# Side-chain preferences in a minibinder for an NFACT RNA binding domain

The target is an NFACT RNA binding domain-containing protein from Bacillota.

Target sequence: MANFQKKLRKKQYWFHVKDIPGSHVILQTTEPTDAEIQEAAEIAAYYSKAQSSAHVQVDYVEVKRVKKPNGAKPGFVIYTGQNSIEVTPQPNKIDQMKL

Starting minibinder sequence: QSPSYRVYVNLFRVGGRLPVSVMLNPGEEQKGKAKEFTKEDYEKLPPEVKEALKEIVKDNLEIEAFKKLKEIIQ

Computed backbone of the complex, before any changes:
């Protein structure tokens, strides 16, 4: 079998705290690592109404699965097929990641 | 009357790479930690960060905050 490299397309993964107001976080990568998922979820948890909680549920999914229903208020979206991760916001770690 | 819709952007190096994480319309308690993102802010960014933002907004028209970000960076 000839050795070849399949070109991988970058995807966008959307992260948002579950059922609580918060920020939209996009991670753009070909395949997210566990560390990247953890870090993006920590960012979403920190920039949310749950920023002081020790146990924050964060949903993530490819952004193509995120839709704004017709007539919905600005900022309201629905999504399906998500994964969930529990994180604790890490302010000092997040500050070190800022550009 | 134009609606008041402000875009707040924080940019992060996730996993040691330059992925861009965008945050929009933070809650009241977050306003002191963020400032409104402007065209001038965009123009000062490194080229690879600008390209990442363009890619993010290109396919993220379902999320209102990213529609607004696209308008800013055009």
């Amino acid at each position: 079998m000839a050795n070849f490299q399949k070109k991988l397309r970058k995807k966008q993964y959307w992260f948002h705290v579950k059922d609580i107001p918060g920020s939209h976080v996009i991670l753009q990568t070909t395949e997210p690592t566990d560390a990247e998922i953890q870090e993006a979820a920590e960012i979403a948890a920190y920039y949310s109404k749950a920023q002081s909680s020790a146990h924050v549920q964060v949903d993530y999914v490819e952004v193509k699965r995120v839709k704004k229903p017709n007539g919905a208020k600005p900022g309201f979206v629905i999504y399906t097929g998500q994964n969930s991760i529990e994180v604790t916001p890490q302010p000092n770690k997040i500050d070190q990641m800022k550009l | 009357q134009s609606p008041s819709y402000r875009v707040y952007v924080n940019l992060f190096r996730v996993g040691g790479r330059l992925p861009v994480s965008v945050m929009l319309n933070p809650g009241e308690e977050q306003k002191g930690k963020a400032k409104e993102f402007t065209k001038e802010d965009y123009e000062k960014l490194p080229p690879e960060v600008k390209e990442a933002l363009k890619e993010i907004v290109k396919d993220n028209l379902e999320i209102e905050a990213f529609k607004k970000l696209k308008e800013i960076i055009q």

All structures and binding effects described here are computed, not measured.

## The binder's first strand

The Phe12Ser substitution is predicted to reduce affinity for the target sharply. In the starting design, the phenylalanine lies against the target's Ile43, Tyr47, Ile94, Met97 and Lys98, a largely nonpolar surface. With serine, the binder cannot be placed reliably, which suggests that the ring anchors the complex.

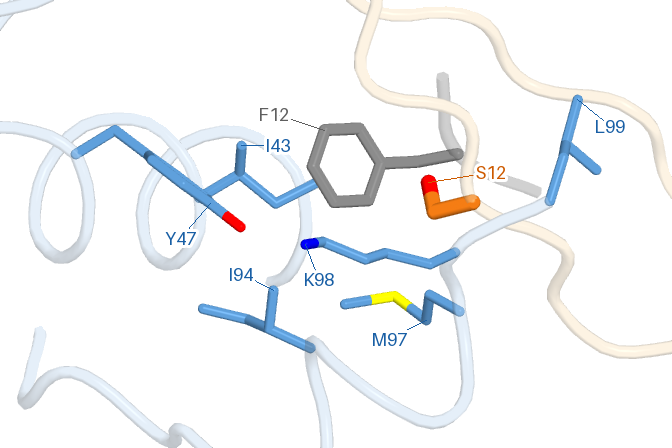
Phe12Ser overlaid on the earlier pose near target Ile43, Tyr47, Ile94 and Met97, with the old side chain gray, the new one orange and target residues blue. In every panel, a dashed line is a polar contact in that particular model; only those that persist from model to model count as bonds in the text.

For Phe12Asn, predicted binding is also much lower. Again no dependable model of the complex emerges. Asparagine is larger than serine, but its polar amide probably cannot replace an aromatic ring against these target residues. The starting design remains the running best.

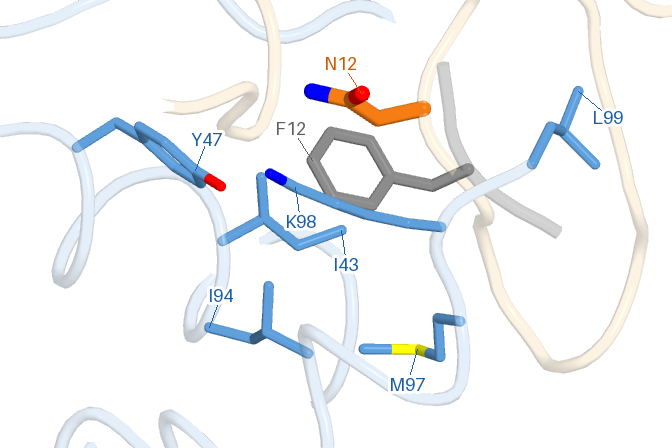
Phe12Asn overlaid on the earlier pose near target Ile43, Tyr47, Ile94 and Met97.

## The binder's second strand

Under Val20Tyr, modelled affinity goes down. The valine only grazes target Ile26, and the tyrosine does no more with target Gln28. Binder Gln30 gains contact with target Tyr47, but binder Pro19 leaves target Leu27 and the backbone of binder Glu55 loses its hydrogen bond to target Gln12. The bulky ring may disturb the fit while adding little itself.

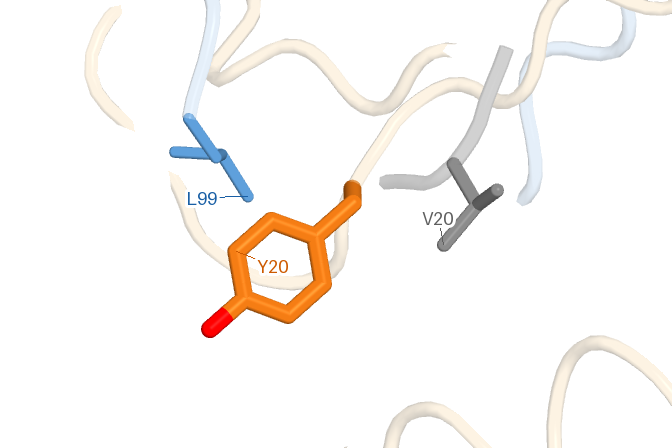
Val20Tyr, shown with target Leu99.

As a variant of the running best, Leu18Ser is a weaker predicted binder. The leucine rests against target Leu99, whereas the serine hydrogen-bonds to target Thr29 and Glu36. The strand gains backbone bonds to target Ile26 and Gln28, but binder Pro19 loses target Leu27, and binder Met23 loses target Ser23 and Tyr47. The new polar bonds apparently fail to repay the lost packing.

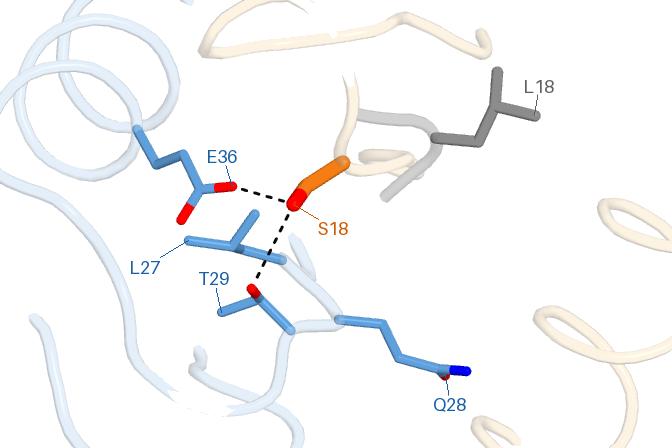
Leu18Ser near target Thr29 and Glu36, with the old binder overlaid on the new pose.

## The binder's third helix and following loop

Once Ile63Ser is introduced, the modelled interaction weakens. The isoleucine nestles against the target's Trp14, His24 and Val66, while the serine merely brushes target His24, Lys68 and Val77. Neighbouring binder Glu62 also loses its hold on target Lys67 and Lys68. A sizeable nonpolar side chain seems to keep this loop seated.

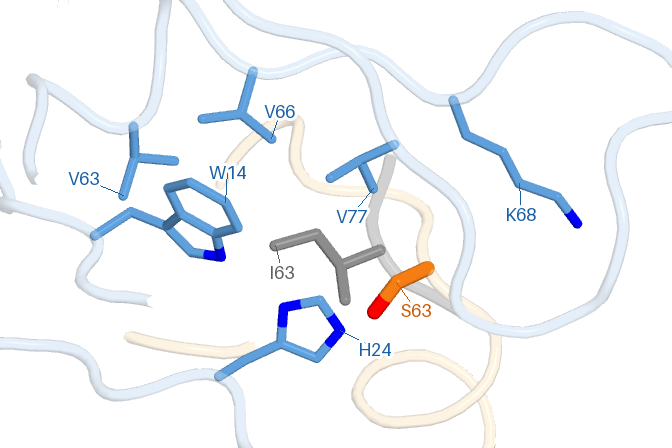
Ile63Ser among target Trp14, His24, Val66 and Lys68.

With Ile56Phe, the candidate is predicted to be a poorer binder than the running best. The ring keeps the isoleucine's contact with target Ile26 and reaches target Gln28. However, binder Glu55 and Glu62 lose hydrogen bonds to target Gln12 and the Lys68 backbone, respectively, so the added bulk may displace the surrounding segment.

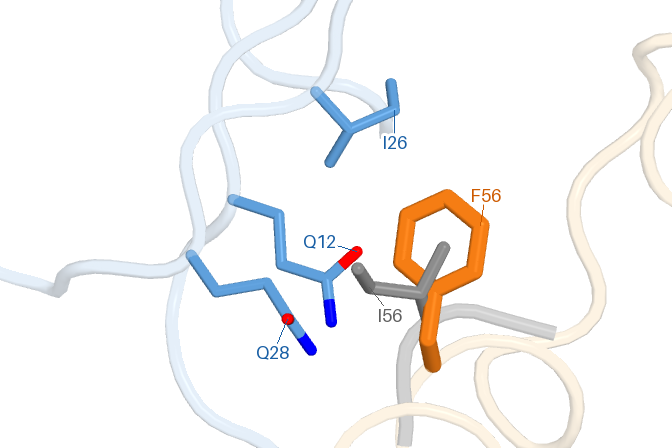
Ile56Phe beside target Gln12, Ile26 and Gln28.

## The strand edge and flanking helices

The Pro19Ser substitution enhances predicted affinity and gives a new running best. Serine retains the proline's contact with target Leu27 and adds a hydrogen bond to the backbone of target Ile26. Binder Leu18 now pairs with target Gln28, backbone to backbone. Proline lacks an amide hydrogen and restricts backbone geometry, so its removal plausibly helps the two strands align.

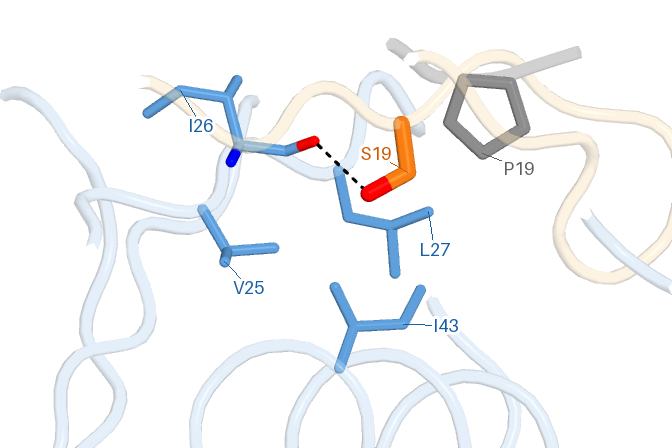
Pro19Ser near target Ile26 and Leu27, with the old binder overlaid on the new pose.

For Gln30Ile with Asp59Thr, computed binding is higher, and both changes are carried forward. In the binder's first helix, the glutamine only skims the target's loops, whereas isoleucine settles against target Tyr47 and Ser48. Threonine preserves the aspartate's packing and hydrogen bond with target Gln12. The new nonpolar contact is an attractive explanation, but neither change is tested alone.

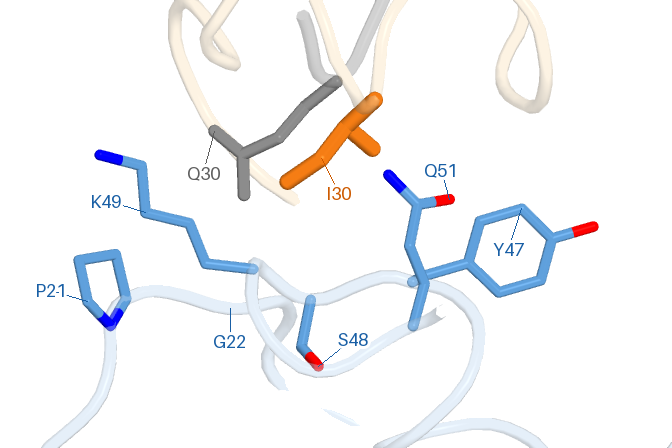
Gln30Ile beside target Tyr47, Ser48 and Lys49.

Under Ile30His and Asn60Ile, predicted affinity drops steeply. Histidine still touches target Tyr47 and Ser48, although binder Ala34 loses Tyr47. The new isoleucine keeps the asparagine's contacts with target Ile26 and Val63 but cannot form its hydrogen bond to target Gln12. Either that missing bond or the more polar side chain at position 30 could be responsible.

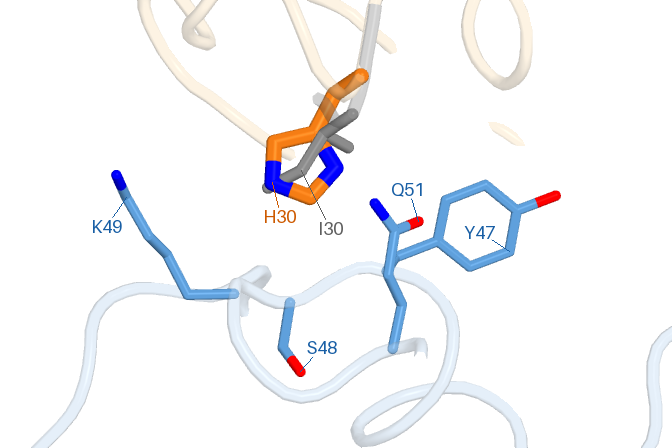
Ile30His beside target Tyr47 and Ser48.

## Polar contacts around the interface

The candidate carrying Ser21Ala, Glu29Arg, Glu62Lys and Phe66Met is predicted to be about as effective a binder as the running best, which stays in place. Alanine gives up a hydrogen bond to target Ser23, and arginine trades a salt bridge with target Lys49 for a bond to its backbone. Lysine moves position 62's hydrogen bond from the backbone of target Lys68 to that of Val63, while methionine makes less contact with target Ile26 than phenylalanine does. These contacts may be dispensable, or gains and losses may cancel.

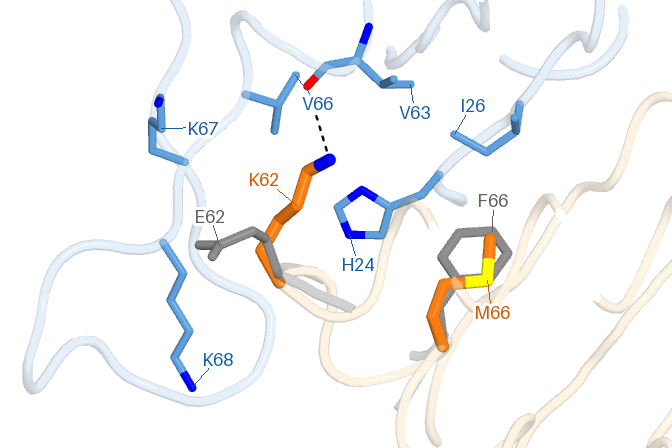
Glu62Lys and Phe66Met near target Ile26, Val63, Val66 and Lys68.

Once Thr59Glu is introduced, the modelled interaction persists essentially unaltered. Glutamate still lies against target Gln12 but loses the threonine's hydrogen bond to it. The backbone of binder Glu55 bonds to Gln12 instead, which may compensate. The running best keeps threonine.

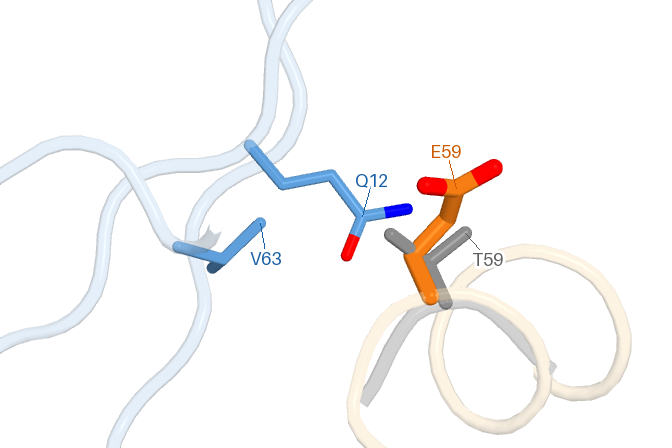
Thr59Glu near target Gln12 and Val63.

Val14Tyr with Arg17Trp is expected to bind far more poorly than the running best. The valine contacts target Leu27 and Glu36, whereas the tyrosine scarcely reaches target Glu39. Tryptophan stays against target Thr29 but hydrogen-bonds to target Glu36 in place of Thr29, and binder Ser19 loses its bond to target Ile26. Two large rings may crowd this corner, though their effects cannot be separated.

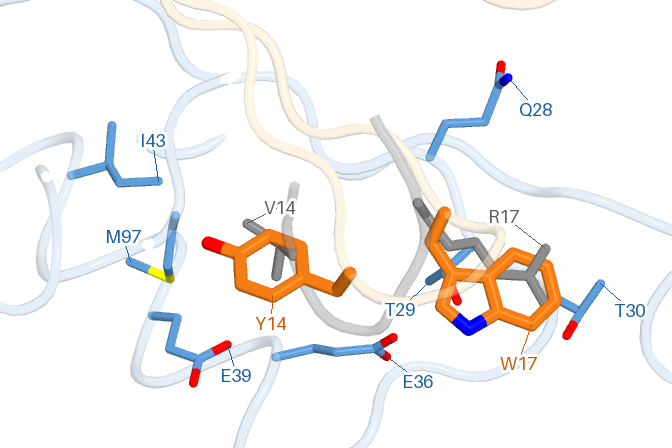
Val14Tyr and Arg17Trp near target Thr29, Glu36 and Glu39.

The Glu64Arg substitution reduces predicted affinity. Both side chains rest against target Pro74, but binder Glu62 loses its hydrogen bond to the backbone of target Lys68. This target loop carries Lys67, Lys68 and Lys73, so an added positive charge is probably unwelcome.

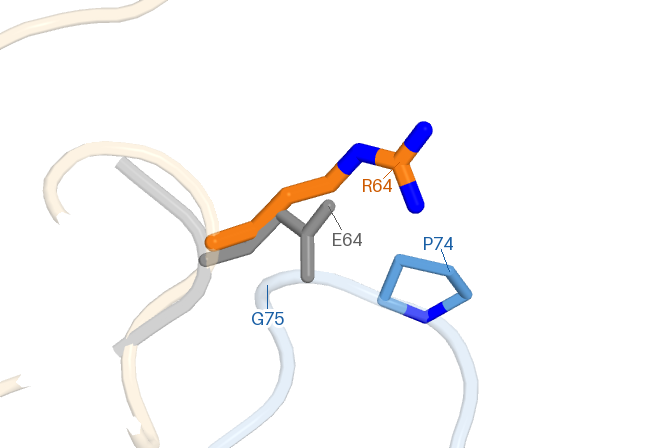
Glu64Arg beside target Pro74 and Gly75.

For Ser21Ala alone, computed binding is steady, and the change is not kept. The serine's hydrogen bond to target Ser23 gives way to only glancing contacts. This agrees with the earlier combination containing alanine and suggests that the bond contributes little.

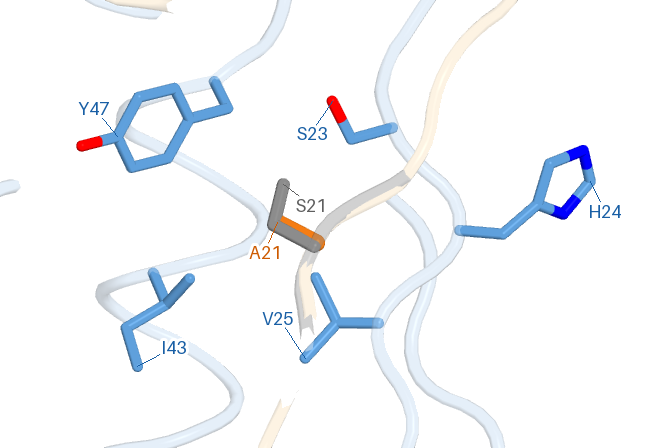
Ser21Ala near target Ser23, His24 and Val25.

## The target's His24 strand and nearby loops

Under Val22Leu, Val49Ile, Ile63Glu and Glu64Asp, modelled affinity goes down. Binder Leu22 keeps the backbone pairing with target His24 and adds side-chain contact, while binder Ile49 draws away from target Leu99. Binder Glu63 hydrogen-bonds to target His24 and the Gly75 backbone but loses target Val66, and binder Asp64 forms a salt bridge with target Lys68. Given the result with serine, losing the isoleucine at 63 is a plausible cause, though it is not isolated here.

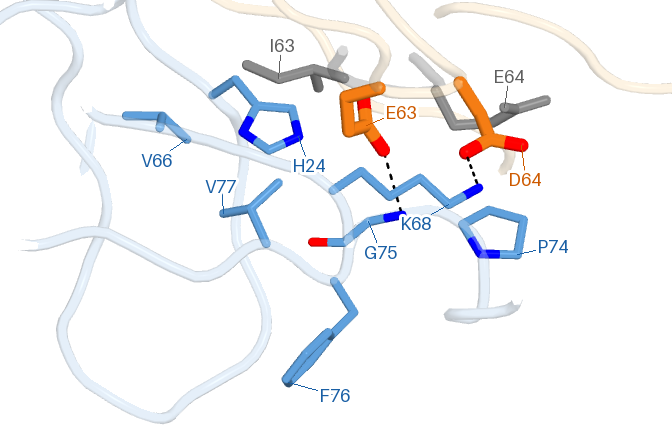
Ile63Glu and Glu64Asp near target His24, Val66, Lys68 and Gly75.

The candidate combining Asn10Thr, Met23Gln, Ile56Asn and Ile63Ala is a much weaker predicted binder. The threonine and glutamine keep their predecessors' contacts, adding packing with target Lys98 and a hydrogen bond to target Ser23, respectively. Binder Asn56, however, loses target Ile26, binder Ala63 loses target Val66, and binder Asn60 no longer bonds to target Gln12. Removing both isoleucines may undermine this side of the interface, although no single change can be blamed.

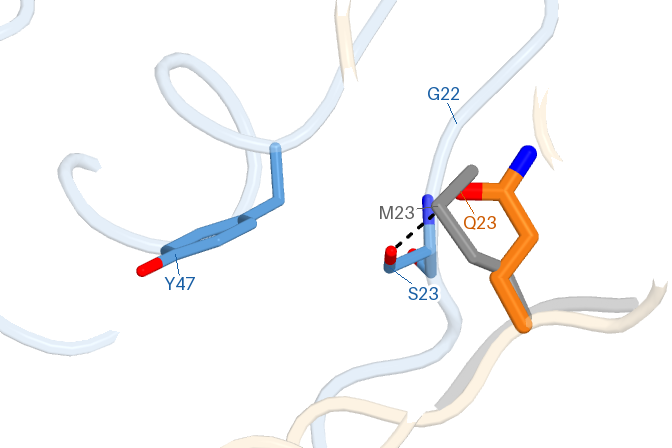
Met23Gln near target Gly22, Ser23 and Tyr47.

Once Ser19Val, Val22Ala, Gly27Pro and Glu64Asp are introduced, the predicted interaction strengthens, and this candidate becomes the running best. Binder Val19 exchanges the serine's hydrogen bond for contact with target Leu27, and binder Ala22 preserves the backbone pairing with target His24. Binder Pro27 meets target Lys49, where glycine has no stable contact. Binder Asp64 leaves target Pro74 for a salt bridge with Lys68 and a bond to the Gly75 backbone. The gain belongs to the set, since the same salt bridge also appears in a weaker candidate.

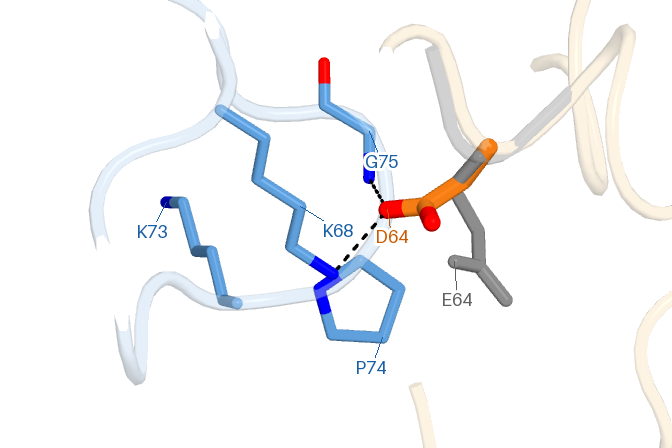
Glu64Asp near target Lys68, Pro74 and Gly75.

Asn10Ala with Ile30Gln is likely, by prediction, a poorer binder than the running best. Both positions still touch target Tyr47, and the glutamine adds hydrogen bonds to target Gln51 and the Ser48 backbone. Yet binder Pro27 and Glu29 lose their packing with target Lys49. The result fits a preference for isoleucine at 30, but the alanine may also contribute.

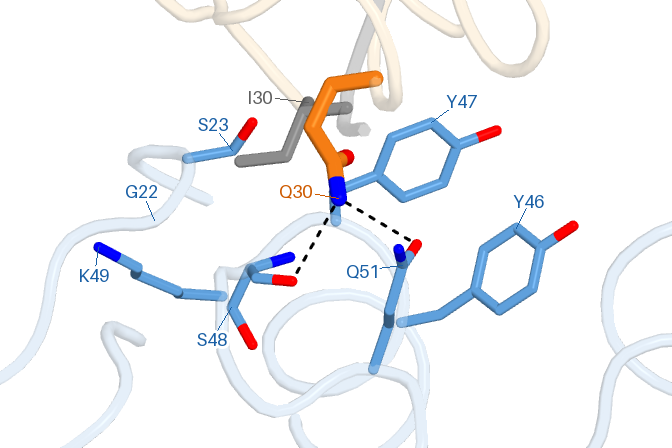
Ile30Gln near target Tyr47, Ser48, Lys49 and Gln51.

## What the target asks of a binder

The best design overall carries Pro19Val, Val22Ala, Gly27Pro, Gln30Ile, Asp59Thr and Glu64Asp. It is predicted to bind far better than the starting design, and its interface is modelled with confidence.

Its sequence is: QSPSYRVYVNLFRVGGRLVVSAMLNPPEEIKGKAKEFTKEDYEKLPPEVKEALKEIVKTNLEIDAFKKLKEIIQ

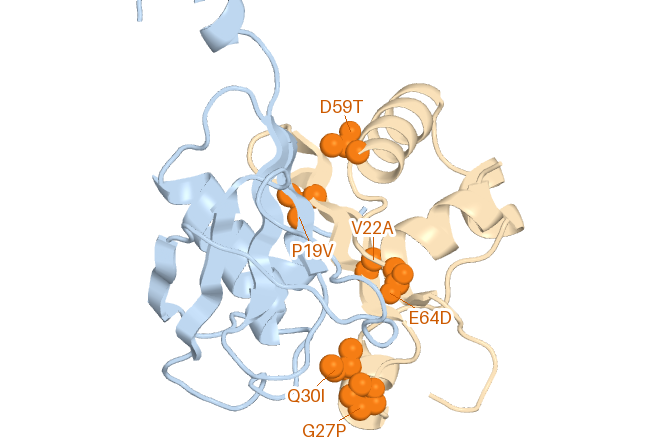
The whole final complex, with the target pale blue, the binder pale orange and side chains that differ from the start as orange spheres.

The predictions favor two nonpolar anchors on the binder: Phe12 against the target's Ile43, Tyr47, Ile94 and Met97, and Ile63 against its His24 and Val66. Between them, they favor a strand that pairs with the target's His24 to Ile26 edge, with serine or valine in place of proline at binder position 19. Binder Leu18, Val20 and Ile56 are best retained, while positions 21 and 59 tolerate some variation.

An acidic side chain at binder position 64 appears to suit the target's lysine-rich loop. On evidence from combined changes only, the predictions also favor binder Ile30 against target Tyr47, binder Asn60 bonded to target Gln12, and the original Val14 and Arg17 near target Glu36.

They disfavor polar replacements for the anchors, aromatic bulk at binder positions 20 and 56, and a positive charge at 64. In these models, extra hydrogen bonds are generally a poor exchange for well-fitted nonpolar contact.